An acid-rich protein surface with an exposed tryptophan poses a mixed chemical problem: a binder must make up for the water it strips from charged groups while fitting around a large aromatic ring. Here that surface belongs to a bacterial DUF1858 domain-containing protein, and the binder is an antibody Fv. Every structure and binding verdict comes from prediction, not measurement.

Target: MSAQITLDTQIEDLVKNYPEAVGFLTRHGIRCIRCGEPLWCSLGELLDQDGVDDPHQLVTELNDFLKRK

Starting design: VH: QVQLQQSGAEVKKPGSSVKVSCKASGGSSDDLKISWVRQAPGQGLEWMGGIISSLGITNYAQKFQGRVTITADESTSTAYMELSSLRSEDTAVYYCAQKESGSSGLAYWGKGTLVTVSS VL: SYVLTQPPSASGTPGQRVAISCSGSNSNIGRRYVHWYQQLPGAAPKLLIYSNNKRPSGVPDRFSGSNSGTSASLAISRLQSEDEADYYCAALDSSLNALVFGGGTKVTVL

Here is the predicted structure of the unmutated complex.
């Protein structure tokens, strides 16, 4: 049904369409929102900024998490 | 395929305002993510600001803060850019460009609206 | 004027490879994706490369993008006469909270 999340997924779309993903990222120390608004970047850019070692693996885990719901 | 239809060319006097429209058609998304980019004659591209209509949020380049207002009407799939206190250096072609989900690039562009500011 | 620095021009003959550099900083290219736009004479810009090295549908594979550190490069292999255009790099800039463009590179096909 819903499109799979990728490194090109825009943070505004992630916040709007996948609120459970925001919680997942928060538990990994990754903040999608600044000053009450979504960051204006892609998920891949955000993960790189936060120094995530394996962004592809994190995205795989995120998609798996969303499928279990 | 998204098509962006912009309003026609305008000639304006210094100190006035201009409002350019950008109607999106042919897309599969109900969200307008529109950036406004201008190009003065013989010059490069300059981002002015953008809007994410579904969230009602805007972002403006600092240079234009206070003079530019970007709005959207989702019912007509139309974005607007209004630039006030016009000066001769505001003479430019004004483009709207749309971002799509799954890409941070500006995938679709209007043909541009020439705004000429002259006394 | 432009946050991202590009050479103002580049040239080649048909069949050659031309590369265009785009120099930025850690607030943009170093931590943000680079996009490239082609602007043919008299036309609106067109997305040529997105997310550093990805081509939209319909863009020939002779166009390629790459990044290293705070710099990016657009390469045009097997240069053709229709490639004569202006080319712009772009990226988000986190300190300006804005999309920034390079000054553009005019490619001439000799």
């Amino acid at each position: 049904m819903s499109a799979q999340i990728t490194l090109d997924t825009q943070i505004e779309d992630l916040v709007k369409n996948y609120p459970e993903a925001v919680g997942f990222l928060t538990r990994h120390g990754i903040r999608c929102i600044r000053c009450g608004e979504p960051l204006w970047c892609s998920l891949g850019e955000l993960l790189d900024q936060d120094g995530v070692d394996d962004p592809h693996q994190l995205v795989t885990e995120l998609n798996d998490f969303l499928k279990r719901k | 395929q998204v098509q962006l239809q912009q309003s026609g060319a305008e000639v304006k006097k210094p100190g006035s305002s201009v409002k350019v429209s950008c109607k999106a058609s042919g897309g599969s998304s109900d969200d307008l993510k529109i950036s406004w980019v201008r190009q003065a004659p013989g010059q490069g591209l300059e981002w002015m600001g953008g809007i994410i209509s579904s969230l009602g949020i805007t972002n403006y380049a600092q240079k234009f803060q206070g003079r530019v207002t970007i709005t959207a009407d989702e019912s007509t799939s139309t974005a607007y850019m209004e630039l006030s206190s016009l000066r001769s250096e505001d003479t430019a072609v004004y483009y709207c460009a749309q971002k799509e989900s799954g890409s941070s690039g500006l995938a679709y562009w209007g043909k541009g609206t020439l705004v000429t500011v002259s006394s | 004027s432009y946050v991202l620095t590009q050479p103002p021009s580049a040239s080649g003959t048909p069949g050659q490879r031309v590369a265009i550099s785009c120099s930025g900083s850690n607030s943009n290219i170093g931590r943000r994706y680079v996009h490239w736009y082609q602007q043919l004479p008299g036309a609106a810009p067109k997305l040529l490369i997105y997310s550093n090295n990805k081509r939209p549908s319909g863009v020939p594979d002779r166009f390629s993008g790459s990044n290293s550190g705070t710099s990016a490069s657009l390469a045009i292999s097997r240069l053709q006469s229709e490639d004569e255009a202006d080319y712009y790099c772009a990226a988000l800039d986190s300190s300006l909270n804005a999309l920034v463009f390079g000054g553009g590179t005019k490619v001439t096909v000799l």

H: and L: mark the binder's heavy and light chains, and unprefixed residues are the target's. Numbering is sequential along each chain. Each round mutates the working design, the best so far.

## Round 1

Problem: H:Lys99 hydrogen-bonds to Gln10 and salt-bridges Glu12, H:Ser101 hydrogen-bonds to Asp13, and H:Gly102 grazes Asp8 and Gln10. What happens with proline, lysine and asparagine in their respective places?

Solution: The variant comes out far behind in the prediction, with no reliable pose. Losing the salt bridge may contribute.

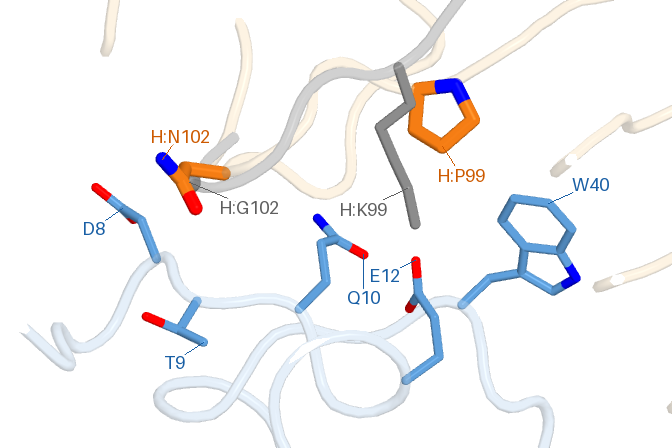
Proline at H:99 and asparagine at H:102 near Gln10 and Glu12, with old side chains gray, new ones orange and target residues blue. Dashes in these pictures mark polar contacts in a single prediction; a bond that most other predictions lack is treated as absent in the text.

## Round 2

Problem: L:Tyr33 rests against Gly44 and Glu45, and L:Lys54 salt-bridges Asp8. What about valine and glutamate in their respective places, plus arginine in place of H:Lys99, Glu12's partner?

Solution: Much weaker binding is predicted, and the docking is uncertain. The new glutamate could repel Asp8.

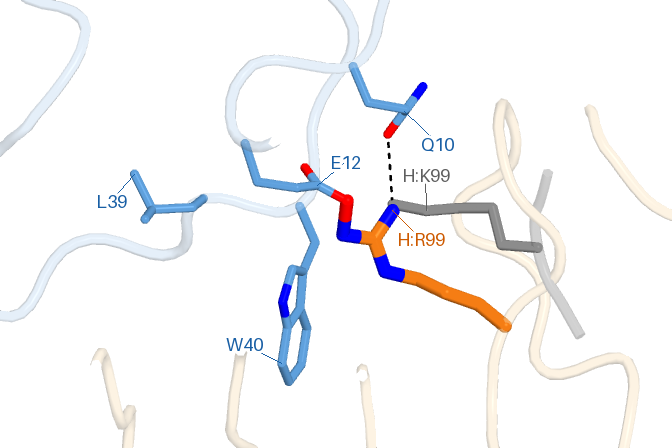
Arginine at H:99, with Gln10, Glu12 and Trp40.

## Round 3

Problem: Does threonine in place of H:Ser103, whose backbone hydrogen-bonds to Gln10, matter?

Solution: The prediction is about level, so serine stays. The pose shifts and threonine only brushes Asp8 and Gln10. Gains and losses elsewhere, notably around Trp40, may cancel.

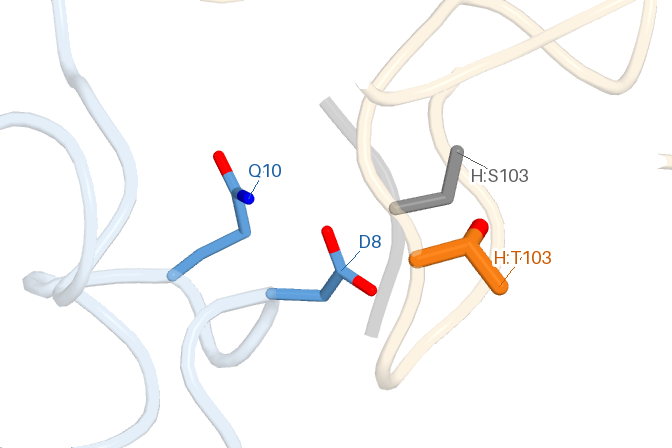
Threonine at H:103, with Asp8 and Gln10.

## Round 4

Problem: H:Gly50 grazes Trp40, H:Leu55 leans on Glu12, and L:Tyr33 covers Gly44 and Glu45. How do methionine, histidine and asparagine fare in their respective places?

Solution: Together they are expected to hurt greatly. No dependable pose emerges, so crowding at Trp40 and lost tyrosine packing are only possibilities.

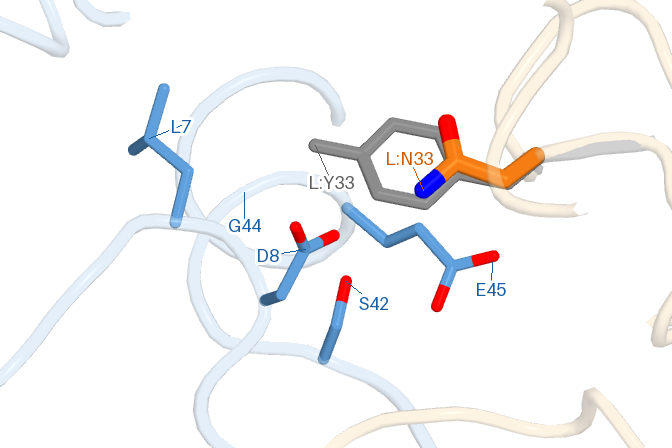
Asparagine at L:33, laid onto the earlier pose near Gly44 and Glu45.

## Round 5

Problem: H:Ile52 contacts Glu12 and Trp40, H:Lys99 holds Gln10 and Glu12, and L:Ser51 hydrogen-bonds to Asp8. What follows from arginine in place of both heavy-chain residues and threonine in place of L:Ser51?

Solution: Predicted binding is far weaker, with no trustworthy placement. Arginine's charge suits the site, but its bulk may not fit here.

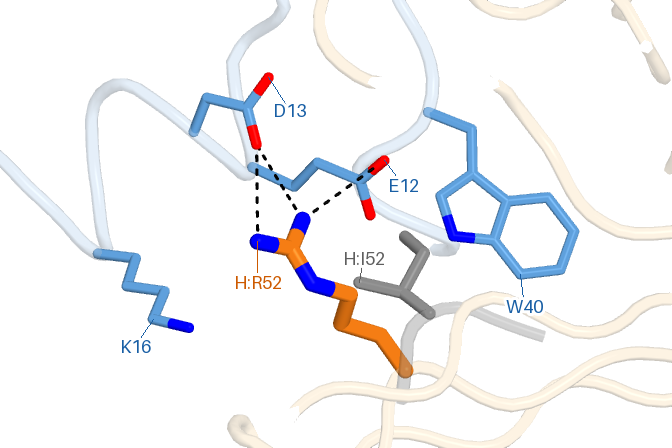
Arginine at H:52, with Glu12, Lys16 and Trp40.

## Round 6

Problem: Take arginine in place of H:Ile52, beside Glu12 and Trp40; lysine in place of H:Ser101, Asp13's partner; and aspartate in place of L:Asn97, which lacks a lasting contact. What results?

Solution: This set falls far behind in the prediction, its pose unresolved. Added positive charges might crowd the binder's existing lysines.

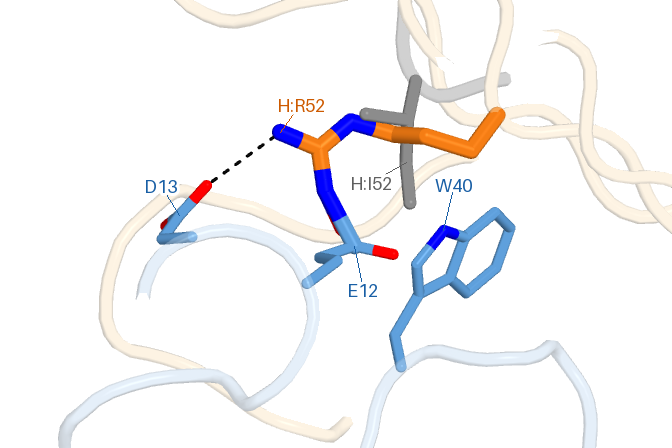
Arginine at H:52, with Glu12, Asp13 and Trp40.

## Round 7

Problem: H:Ile57 lies against Glu37, Pro38 and Trp40, H:Gly102 skims Asp8 and Gln10, and L:Leu92 meets Cys41. What about serine in place of H:Ile57 and tyrosine in place of the other two?

Solution: A large loss of affinity is predicted, without a credible pose. Serine may surrender nonpolar contact, while the tyrosines may lack room.

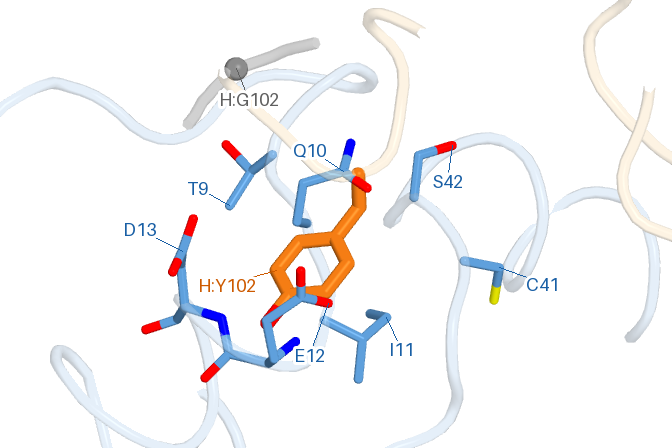
Tyrosine at H:102, laid onto the earlier pose near Gln10 and Glu12.

## Round 8

Problem: H:Ile52 and H:Asn59 contact Trp40, and H:Lys99 pairs with Glu12. How does tyrosine in place of H:Ile52 and H:Lys99 fare, with leucine in place of H:Asn59?

Solution: The variant is predicted to bind much more weakly and cannot be placed reliably. Glu12 may end up buried with too little compensating charge.

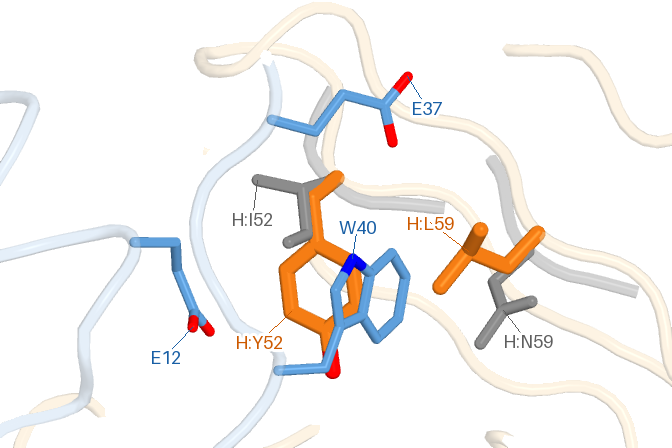
Tyrosine at H:52 and leucine at H:59, laid onto the earlier pose near Glu12, Glu37 and Trp40.

## Round 9

Problem: H:Ser103 hydrogen-bonds to Gln10 and L:Ser51 to Asp8, while L:Asn97 has no regular partner. What do asparagine, lysine and glutamine do in their respective places?

Solution: They are expected to hurt badly, and the pose is unsettled. Lysine may be too long to take over the bond to Asp8.

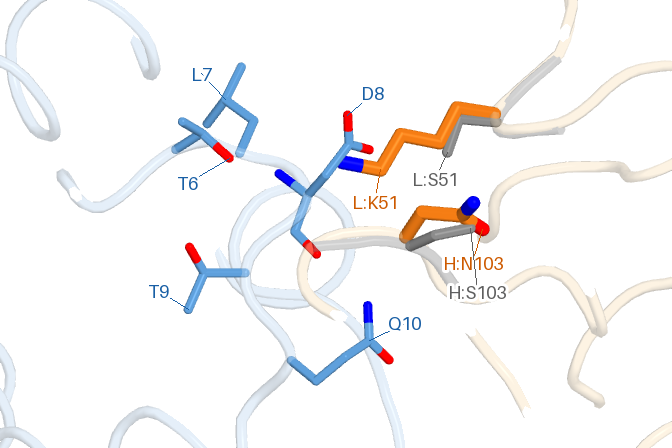
Asparagine at H:103 and lysine at L:51, laid onto the earlier pose near Asp8 and Gln10.

## Round 10

Problem: L:Tyr33 covers Gly44 and Glu45, and its backbone hydrogen-bonds to Glu45. What does alanine in place of L:Tyr33 do?

Solution: Predicted binding drops sharply, leaving no convincing pose. Alanine retains the backbone groups, so the aromatic side chain probably matters.

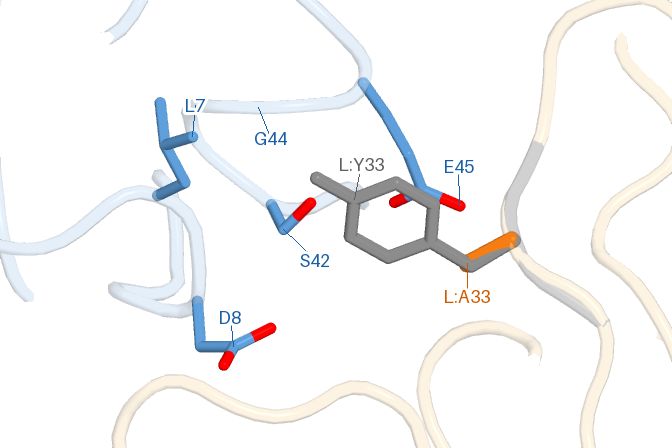
Alanine at L:33, laid onto the earlier pose near Gly44 and Glu45.

## Round 11

Problem: What is the effect of proline in place of H:Lys33, which salt-bridges Glu12 and Asp13?

Solution: It comes out far behind in the prediction, and the start remains the working design. With the docking uncertain, lost charge and a distorted backbone are both plausible causes.

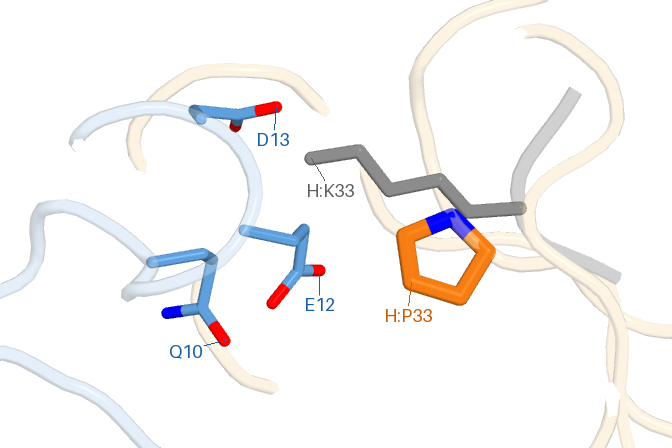
Proline at H:33, laid onto the earlier pose near Glu12 and Asp13.

## Round 12

Problem: How does arginine fare in place of H:Asn59, which rests against Trp40?

Solution: It is predicted to bind more tightly and joins the working design. Arginine keeps the Trp40 contact, salt-bridges Glu37 and hydrogen-bonds to the Pro38 backbone, so its reach and charged tip probably help. H:Trp47 and L:Leu92 now meet Trp40, while H:Ile52 and H:Ile57 release it.

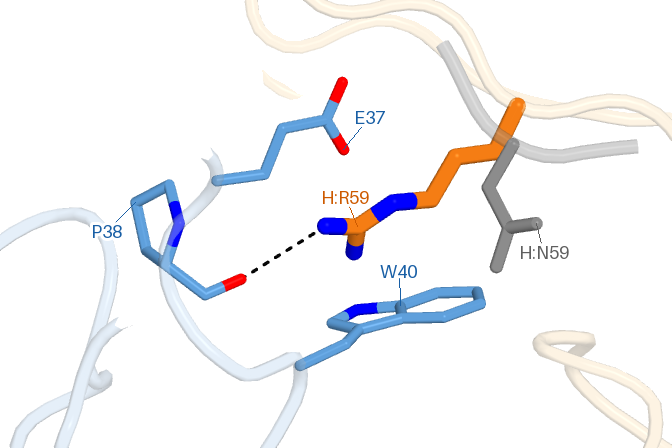
Arginine at H:59, with Glu37, Pro38 and Trp40.

## Round 13

Problem: What follows from glycine in place of H:Ser54, which touches and hydrogen-bonds to Lys16?

Solution: The mutation is expected to hurt greatly and is dropped. Glycine hardly reaches Lys16, and both the H:Lys33 bridge to Glu12 and the H:Arg59 bond to Pro38 vanish, although H:Ile52 and H:Ile57 gain contact with Leu39. Serine's hydroxyl may steady the wider interface.

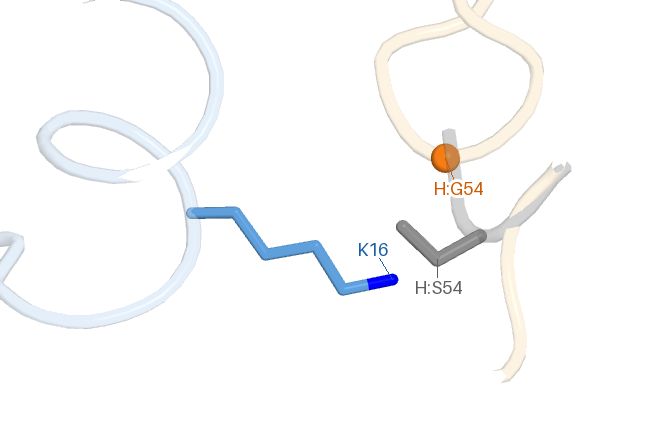
Glycine at H:54, with Lys16.

## Round 14

Problem: H:Gly50 now lacks a lasting contact, H:Ser104 grazes Gln10, and L:Asn97 brushes Trp40. What about proline, glycine and arginine in their respective places?

Solution: The variant comes out behind in the prediction and is set aside. Proline meets Trp40, glycine still grazes Gln10, and the new arginine finds no steady partner. H:Arg59 loses its Trp40 contact and Pro38 bond, and H:Ser54 its Lys16 bond, which may explain the decline.

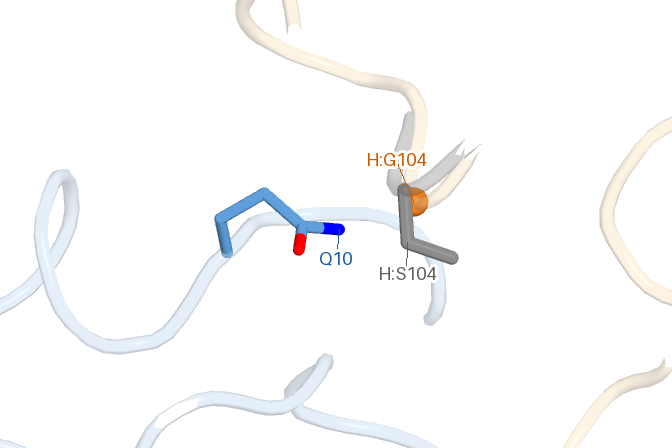
Glycine at H:104, with Gln10.

## Round 15

Problem: H:Gly102 lightly touches Asp8 and Thr9, H:Ser104 grazes Gln10, and L:Ala98 brushes Trp40. What happens with serine, glycine and tryptophan in their respective places?

Solution: Much tighter binding is predicted, and all three enter the working design. Their own contacts do not explain it: serine grazes Asp8, glycine grazes Gln10, and tryptophan has no stable target contact. The effect may be indirect, since H:Ile52 and H:Ile57 regain Trp40 and H:Lys99 hydrogen-bonds to its backbone, although H:Trp47, H:Leu55 and L:Arg32 lose some packing. No mutation can be credited alone.

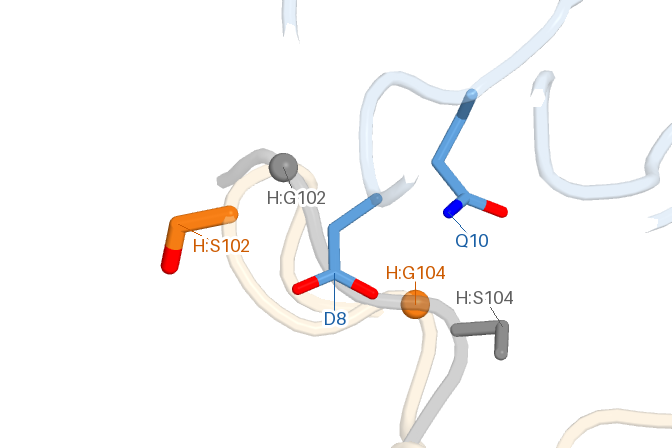
Serine at H:102 and glycine at H:104, with Asp8 and Gln10.

## What this target wants

The best design comes out far ahead of the start in the prediction, with a confidently modelled interface. It carries H:Arg59 from round 12 and H:Ser102, H:Gly104 and L:Trp98 from round 15.

Final design: VH: QVQLQQSGAEVKKPGSSVKVSCKASGGSSDDLKISWVRQAPGQGLEWMGGIISSLGITRYAQKFQGRVTITADESTSTAYMELSSLRSEDTAVYYCAQKESSSGGLAYWGKGTLVTVSS VL: SYVLTQPPSASGTPGQRVAISCSGSNSNIGRRYVHWYQQLPGAAPKLLIYSNNKRPSGVPDRFSGSNSGTSASLAISRLQSEDEADYYCAALDSSLNWLVFGGGTKVTVL

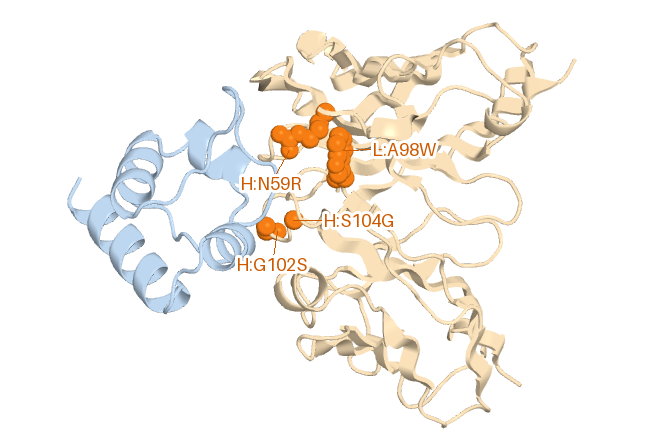
The final complex, target pale blue and binder pale orange, with side chains that differ from the start as orange spheres.

The predictions favor well-placed positive charges: H:Lys33 at Glu12 and Asp13, H:Lys99 at Glu12, L:Lys54 at Asp8, and L:Arg31 at Asp48. Small hydroxyl side chains complement them, with H:Ser54 at Lys16, H:Ser101 at Asp13 and L:Ser51 at Asp8.

They also favor aliphatic H:Ile52, H:Ile57 and L:Leu92 around Trp40 and Cys41, and aromatic L:Tyr33 over Gly44 and Glu45. The long H:Arg59 reaches Trp40 and the Pro38 backbone, though its Glu37 bridge is absent from the final model. Single mutations support H:Lys33, H:Ser54, H:Arg59 and L:Tyr33; the other assignments rest on modelled contacts or combined mutations.

The predictions argue against trimming L:Tyr33 or H:Ser54 and against proline in place of H:Lys33. Every combination replacing H:Lys99 or H:Ile52 also falls far behind, even with arginine, which suggests that added positive charge helps on this acidic surface only where the side chain fits.